How does a helical binder grip the face of a β-sheet? Such a site offers aromatic rings that shed water when covered, mixed with polar side chains and backbone groups that need hydrogen-bond partners once that water is gone. Our target is a salivary secreted peptide from Bombyx mori, and our binder is a 92-residue minibinder. All structures and outcomes here are model predictions, not measurements.

Target sequence: MKLILFVLAVTAVVSANEEANVKSSRRSELNLGFISFQDRLLLRRYVTRTSSSTSWSYFFWHQEPFGTRITAIRARESGISQSPTVRVFSGGVGFNTVNIEFRNAPGRGYRYQLEIWGR

Starting binder: MSFIQEKLKEFQATFARLKNEVKNGANPMEALKELSEAFGAFGKTVMDYVNETHEGLSEAEAEALYDELAEAAKQAWQLLLELKELVKEALQ

Co-folded model of the target and the binder:
Amino acid sequence: MKLILFVLAVTAVVSANEEANVKSSRRSELNLGFISFQDRLLLRRYVTRTSSSTSWSYFFWHQEPFGTRITAIRARESGISQSPTVRVFSGGVGFNTVNIEFRNAPGRGYRYQLEIWGR
Amino acid sequence: MSFIQEKLKEFQATFARLKNEVKNGANPMEALKELSEAFGAFGKTVMDYVNETHEGLSEAEAEALYDELAEAAKQAWQLLLELKELVKEALQ
Repeated sequence: MKLILFVLAVTAVVSANEEANVKSSRRSELNLGFISFQDRLLLRRYVTRTSSSTSWSYFFWHQEPFGTRITAIRARESGISQSPTVRVFSGGVGFNTVNIEFRNAPGRGYRYQLEIWGR
Repeated sequence: MSFIQEKLKEFQATFARLKNEVKNGANPMEALKELSEAFGAFGKTVMDYVNETHEGLSEAEAEALYDELAEAAKQAWQLLLELKELVKEALQ
């Protein structure tokens, strides 16, 4: 593989990933990137908060060794929906690091299953 | 200077050093690896701080802290992207 082709391929992946991550809008679920046959599960974790009258943010970060690339991020509410929000605010698909903000609705909590996939 | 600003300043200094080293012939991929690790350490440090302190604040103070964190993370992220571009150019 020629160095120029490698740089062009990396550039294209970075550009597509930036667009996928730039739309960091608040949603109840997170569904970023794509899981391919070559990907493996890097992390599966429940992220939970008990109910609170105040809406608080919780910041979750995840880091893989340099060279590992996150390819997909999923955050799905388990159980009865409590209208929380979740968003990526740095890193994410195409990078080895991701920082995720979870936020409860006033008077409610949340229970998310978080999955991070990559290769 | 706030704790988050102190940590951002440390990350900015690391970026400036690595950028200069790459411009002076240092291995571009090793520099990018080091900055990526520093970015992860920065993120963990400031997010742990916010998670540990925000519920002791008023709602207005917590929102200001979240805004400060988001702005610092954005600035650090932009520096990481800038080094990636410099590395791309160095490999051409």

The binder lays helices 2 and 3 across the target's strand residues Phe59, Trp61 and Phe89, reaching Trp56, Phe66 and Phe95 in the loops. Each design is built on the best one so far, called the reference, and compared with it.

We begin with L32F in helix 2 and L69I in helix 3. Predicted binding under these replacements is greatly impaired. Binder Leu32 rests against target Phe66; phenylalanine keeps that contact and adds the target's Val10 and Val14, while Ile69 meets target Phe59 and Phe89 as leucine does. Yet binder Met29, Ser36 and Phe39 lose contacts, so the larger ring may disturb how helix 2 sits.

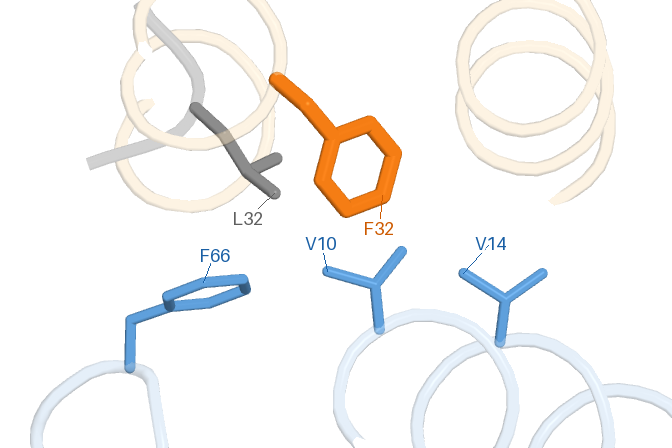
L32F with target Val10, Val14 and Phe66, showing the old side chain in gray, the new one in orange and the target's residues in blue. Here and below, any dashes link polar atoms that lie close in one sampled model; a bond that most other predictions lack is treated as absent in the text.

For E55P in the loop between the two helices, with E59Y in helix 3, the computed outcome is a loss. Proline gives up the salt bridge from binder Glu55 to target Arg49 and its contact with Trp56. Tyr59 still touches target Thr54 but hydrogen-bonds to Arg103 instead. Either the exchanged polar contacts or a stiffer loop could be responsible.

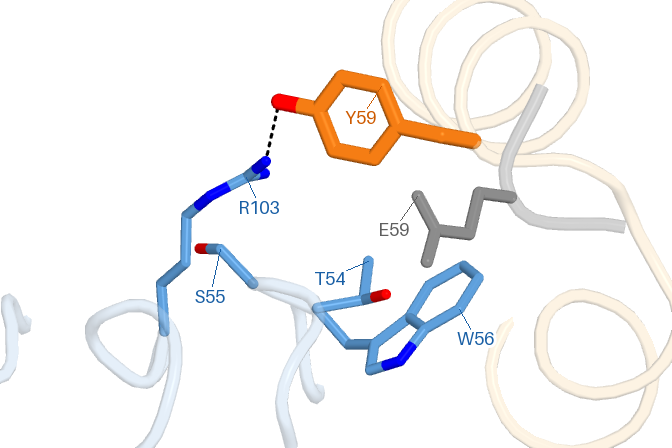
E59Y with target Thr54, Trp56 and Arg103.

The next design pairs K44L in helix 2 with E63S in helix 3, and the predicted call is strongly unfavorable. Leucine lies against target Trp61, as the lysine does. Serine, short and uncharged, cannot reproduce the salt bridge from binder Glu63 to target Arg103, and the binder settles in a different position.

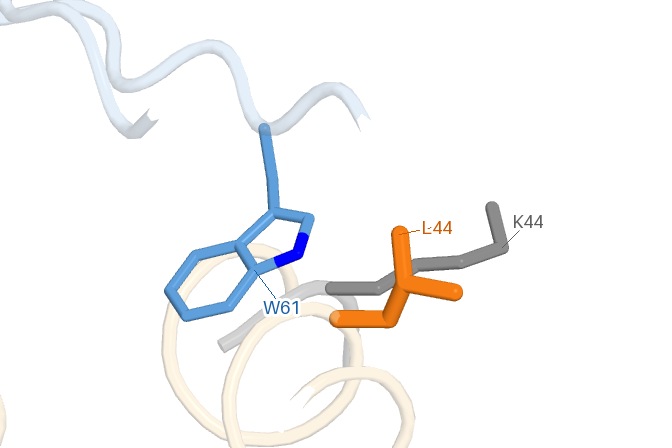
K44L with target Trp61.

With V46L and M47V, both in helix 2, the binder's modelled hold is stronger. Position 46 has no lasting contact with the target either way. Binder Met47 reaches target Phe59, Phe89 and Asn99, whereas valine sits against Phe59 and Trp61. A compact hydrophobic group may suit these rings, although Leu46 could also help, since leucine favors helices more than valine does. This design becomes the reference, and both replacements carry forward.

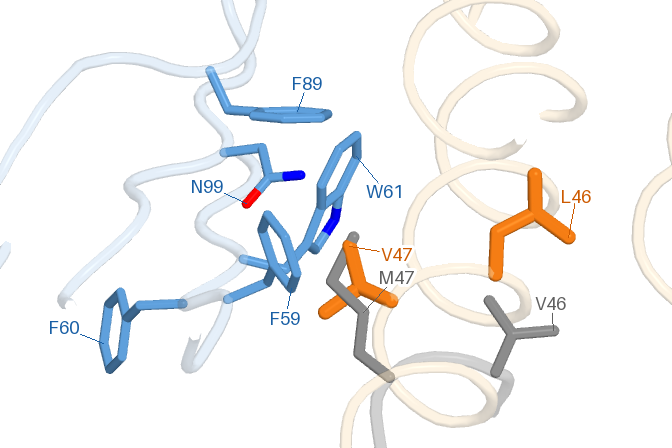
M47V and V46L with target Phe59, Trp61, Phe89 and Asn99.

Under G40T in helix 2 and L91E at the end of helix 3, predicted binding is impaired. Binder Gly40 only grazes target Trp61 and Gln63, while threonine presses against Gln63 and Thr97. Glu91 loses leucine's hydrophobic contact with target Val7, and binder Leu81 leaves Val14 and Glu18. Filling a gap beside glycine evidently does not guarantee a gain.

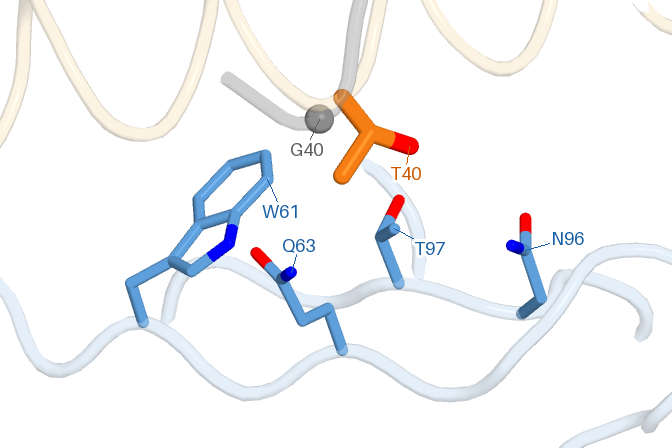
G40T with target Trp61, Gln63 and Thr97.

The computed outcome of E59F and Y66N, both in helix 3, is a large loss. Binder Tyr66 does two jobs: its ring covers target Ser57 and Phe59, and it hydrogen-bonds to the Ser57 backbone. Asparagine still bonds to Ser57 and touches Phe59, but offers much less surface. Binder Phe59 keeps glutamate's contact with target Thr54, while the Glu55 contacts in the binder's loop disappear.

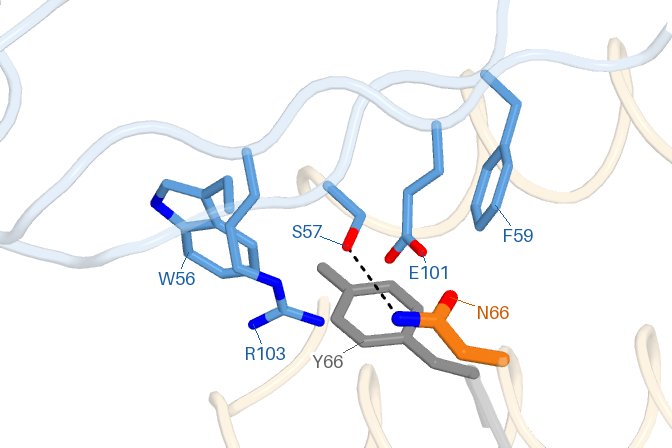
Y66N with target Trp56, Ser57 and Phe59.

For Y66L with W77A, also in helix 3, the predicted call is unfavorable. Leucine retains target Phe59 but cannot hydrogen-bond to Ser57. Binder Trp77 spans target Val14, Asn21 and Phe95, whereas alanine merely brushes Glu18. Both replacements remove a large ring, so we cannot divide the cost between them.

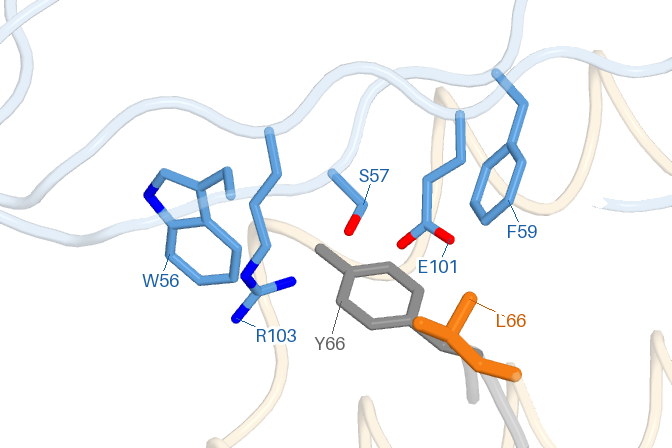
Y66L with target Trp56, Ser57 and Phe59.

In the design carrying Y66G and K84D, farther along helix 3, the modelled hold is much weaker. Glycine loses the Ser57 bond and hardly reaches target Phe59; it also tends to destabilize helices. Asp84 trades lysine's contact with target Val14 for glancing ones with Leu5, Leu8 and Ala9. The binder moves, and its His54 and Glu55 lose their packing against the target.

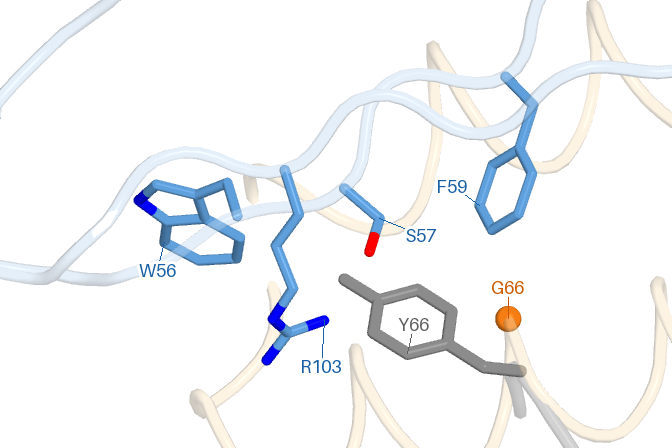
Y66G with target Trp56, Ser57 and Phe59.

Under K33F and N51V in helix 2, predicted binding is severely impaired. In the reference, binder Lys33 leans on target Phe66, and Asn51 lies against Tyr58 and Phe59 while hydrogen-bonding to the Phe59 backbone. Valine's side chain cannot make that bond, which is a plausible cost. However, this design has no reliably placed complex, so its contacts cannot tell us the cause.

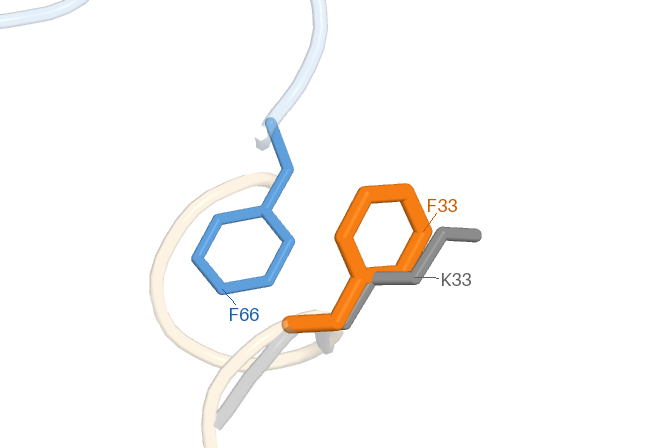
K33F, overlaid on the reference's position, with target Phe66.

The computed outcome of L69Y and W77Y in helix 3 is a loss. Tyr69 keeps leucine's partners, target Phe59 and Phe89, and adds a hydrogen bond to Asn99. Tyr77 keeps target Phe95 but releases Val14 and Asn21. The contacts do not clearly explain this result, but notice that an added hydrogen bond need not mean a better design.

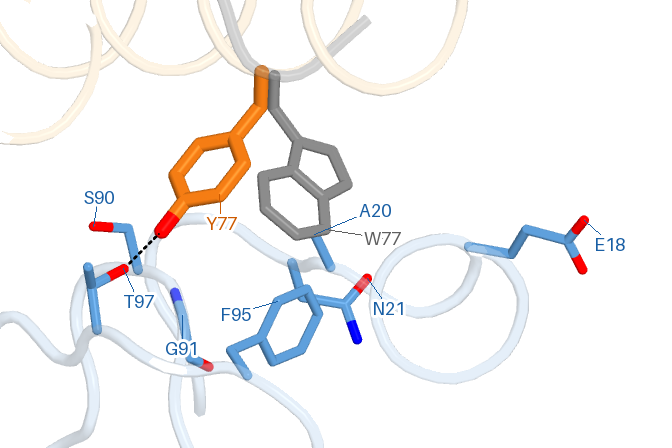
W77Y with target Glu18, Asn21 and Phe95.

For L32V in helix 2 with E85H in helix 3, the predicted call is essentially neutral. Valine preserves the contact with target Phe66, suggesting that a smaller aliphatic group is enough here. Binder Glu85 has no regular partner, and histidine only skims target Val14. The reference stays as it is.

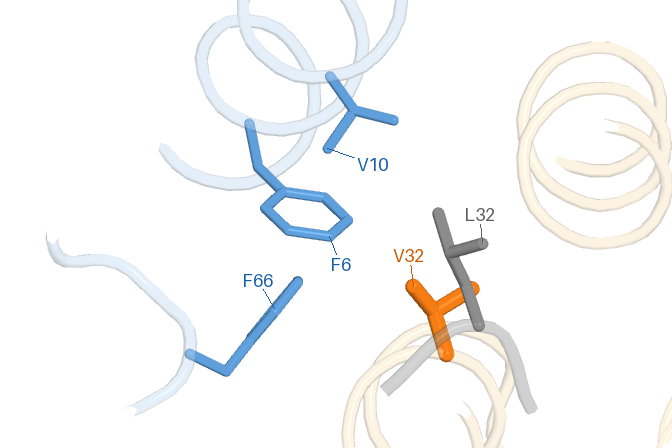
L32V with target Phe6, Val10 and Phe66.

With L32N and the reversion V47M in helix 2, the modelled hold is far weaker. Polar Asn32 almost loses target Phe66. Methionine adds target Phe89 and Asn99 to valine's Phe59 and Trp61, yet the binder is displaced. Both comparisons at position 47 are consistent with a preference for valine, though neither isolates it.

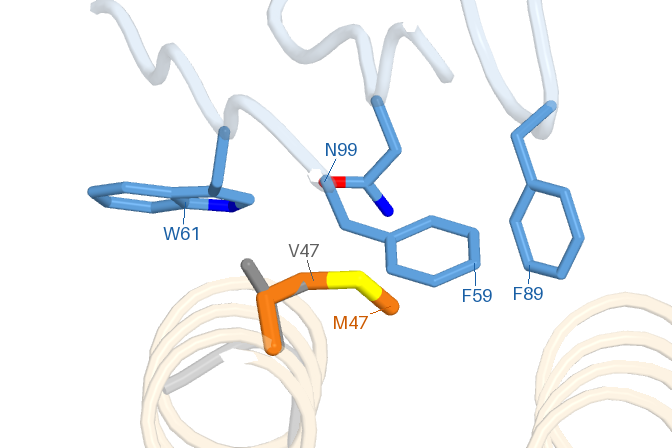
V47M with target Phe59, Trp61, Phe89 and Asn99.

Under V47R in helix 2 and W77A in helix 3, predicted binding is greatly impaired. Arginine still meets target Phe59 and Trp61, but brings a long, charged chain where a small hydrophobic one sits, and partly burying that charge may be costly. Ala77 drops all of tryptophan's contacts. New ones, from binder Ser36 to target Asn96 and binder Leu80 to target Phe95, do not compensate.

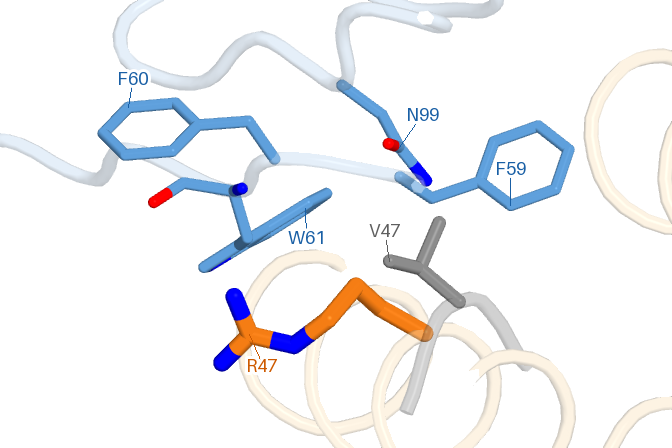
V47R with target Phe59, Trp61 and Asn99.

The computed outcome of E55L in the loop and K84Q in helix 3 is little change. Leu55 forfeits the salt bridge to target Arg49 and scarcely meets Trp56. Gln84 leaves target Val14 and passes lightly by Val10 and Thr11. These contacts appear dispensable, which suggests that the earlier loss with E55P and E59Y involves more than the salt bridge. The reference is retained.

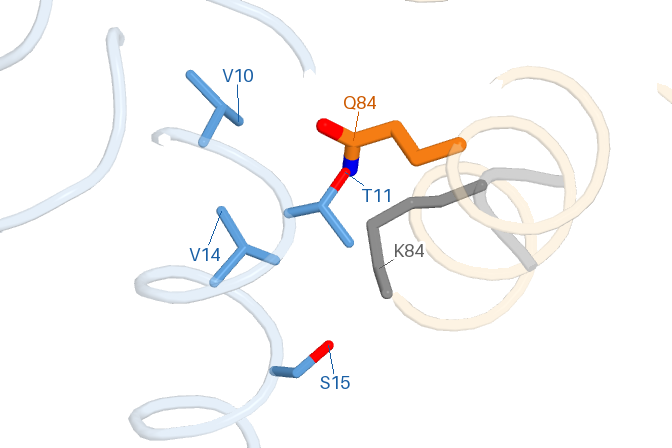
K84Q with target Val10, Thr11 and Val14.

For Y66E with E85D in helix 3, the predicted call is unfavorable. Glu66 hydrogen-bonds to target Ser57 and touches Phe59, but puts a negative charge near target Glu101. The neighboring salt bridge from binder Glu63 to target Arg103 also breaks. Position 85 stays clear of the target, so the lost ring and the repulsion are the likelier causes.

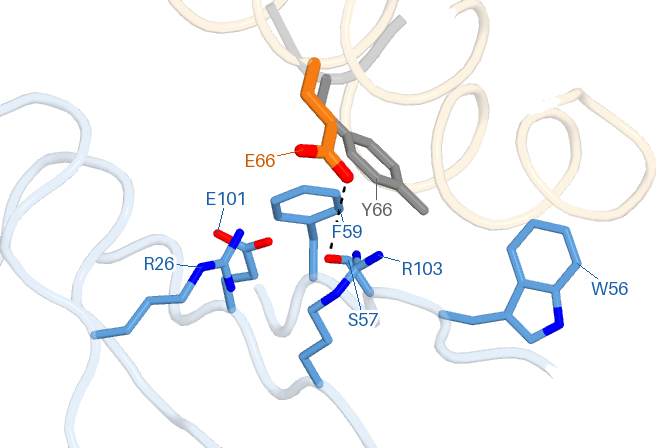
Y66E with target Ser57, Phe59, Glu101 and Arg103.

In the design with G40K in helix 2 and E63A in helix 3, the modelled hold is much weaker. Lys40 lies against target Gln63 where glycine leaves space, and alanine abolishes the salt bridge to target Arg103. The binder repositions, its Lys33 and Ser36 leaving target Phe66 and its Lys44 leaving Trp61. As with threonine, a side chain at position 40 may obstruct the helix's close approach.

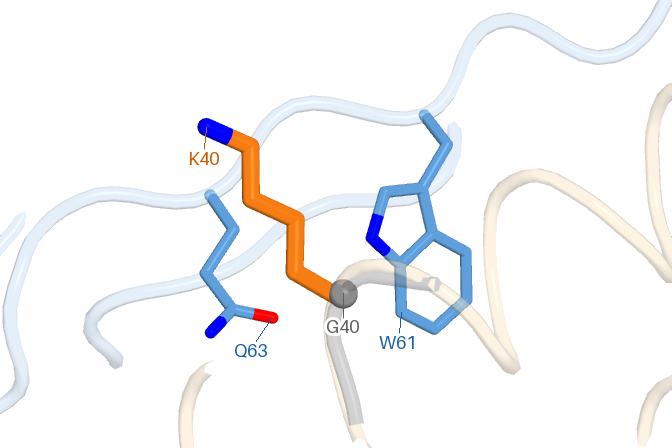
G40K, with the reference binder overlaid on the new position, beside target Trp61 and Gln63.

Under V50I in helix 2 and E63D in helix 3, predicted binding is impaired. Isoleucine touches target Phe59, as valine does. Aspartate keeps the charge but is one methylene shorter, and it no longer pairs with target Arg103. Binder Glu59 and Ala62 also lose their packing on the target's Thr54 and Trp56. The salt bridge seems to need reach as well as charge.

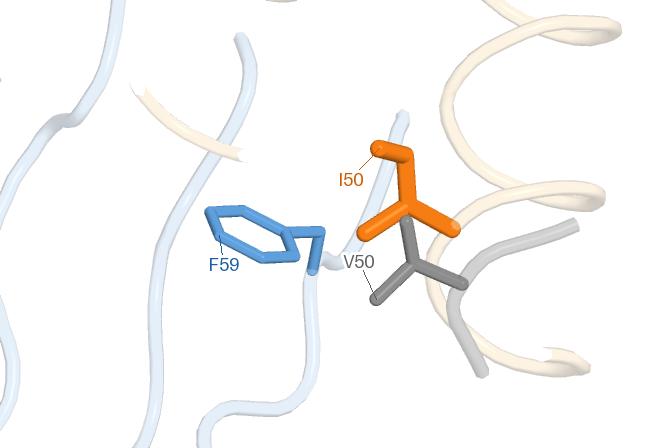
V50I with target Phe59.

The computed outcome of A41L and K44V in helix 2 is a large loss. Leu41 gives up alanine's faint contact with target Gln63. Val44 still meets target Trp61, but the binder shifts, as it does in the K44L design. Lysine's long chain and positive charge may suit the electron-rich indole better than a short hydrocarbon does.

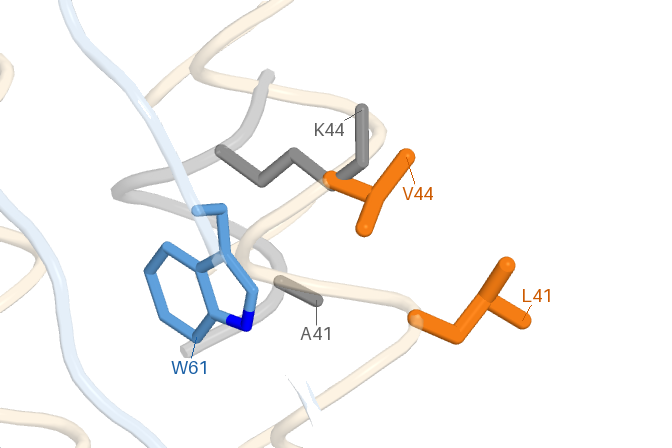
K44V and A41L with target Trp61.

For G43T in helix 2 with W77Q in helix 3, the predicted call is favorable. Binder Gly43 hardly reaches target Trp61, whereas threonine hydrogen-bonds to Trp61 and Asn99 and nestles against the latter. Gln77 gives up target Val14 and Asn21 but keeps Phe95 and bonds to the Gly91 backbone, a bond that neither alanine nor tyrosine makes here. The backbone of binder Gly40 also gains a bond to target Trp61. Both replacements plausibly satisfy polar groups beside aromatic rings, so they share the credit, and both are kept.

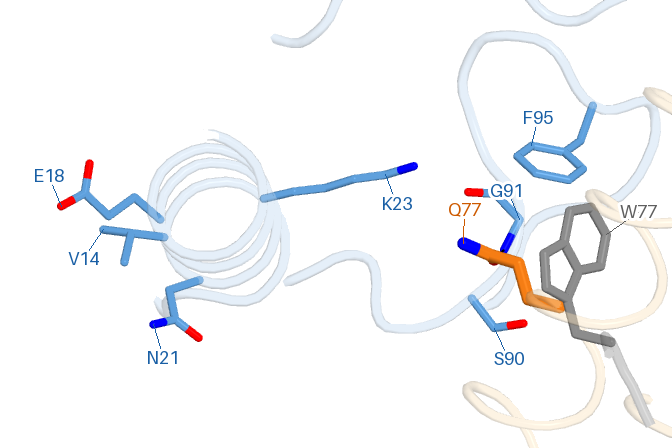
W77Q with target Val14, Asn21, Gly91 and Phe95.

This design, carrying G43T, V46L, M47V and W77Q, is the best overall. It is predicted to bind far better than the starting binder, and its interface is modelled with confidence.

Final binder: MSFIQEKLKEFQATFARLKNEVKNGANPMEALKELSEAFGAFTKTLVDYVNETHEGLSEAEAEALYDELAEAAKQAQQLLLELKELVKEALQ

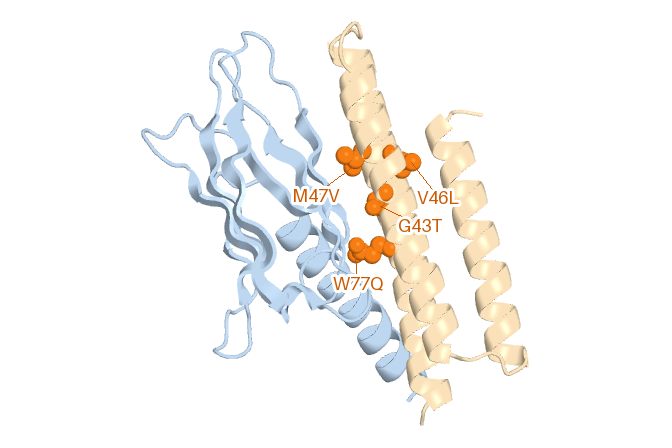
The whole final complex, with the target in pale blue, the binder in pale orange and the side chains that differ from the start as orange spheres.

What, then, does this target want? Because replacements come in pairs, single-position preferences remain inferences. The predictions favor modest aliphatic side chains over the target's rings: binder Val47, Val50 and Leu69 around Phe59, Trp61 and Phe89, and leucine or valine at position 32 against Phe66. They favor tyrosine at binder position 66, where one residue both covers target Phe59 and bonds to the Ser57 backbone.

Among these rings, they favor polar groups of the proper length: binder Thr43 for target Trp61 and Asn99, Gln77 for the Gly91 backbone, Asn51 for the Phe59 backbone, and Glu63 for Arg103. Beside target Trp61, they favor keeping the binder's Lys44 and the small Gly40. Binder positions 55, 84 and 85 look more tolerant.

The predictions argue against replacing Tyr66, shortening Glu63, adding bulk at position 40, putting a long or charged chain at 47, or swapping Lys44 for a short hydrophobic residue. Throughout, they favor a side chain's fit to its partners over simply touching more of the target.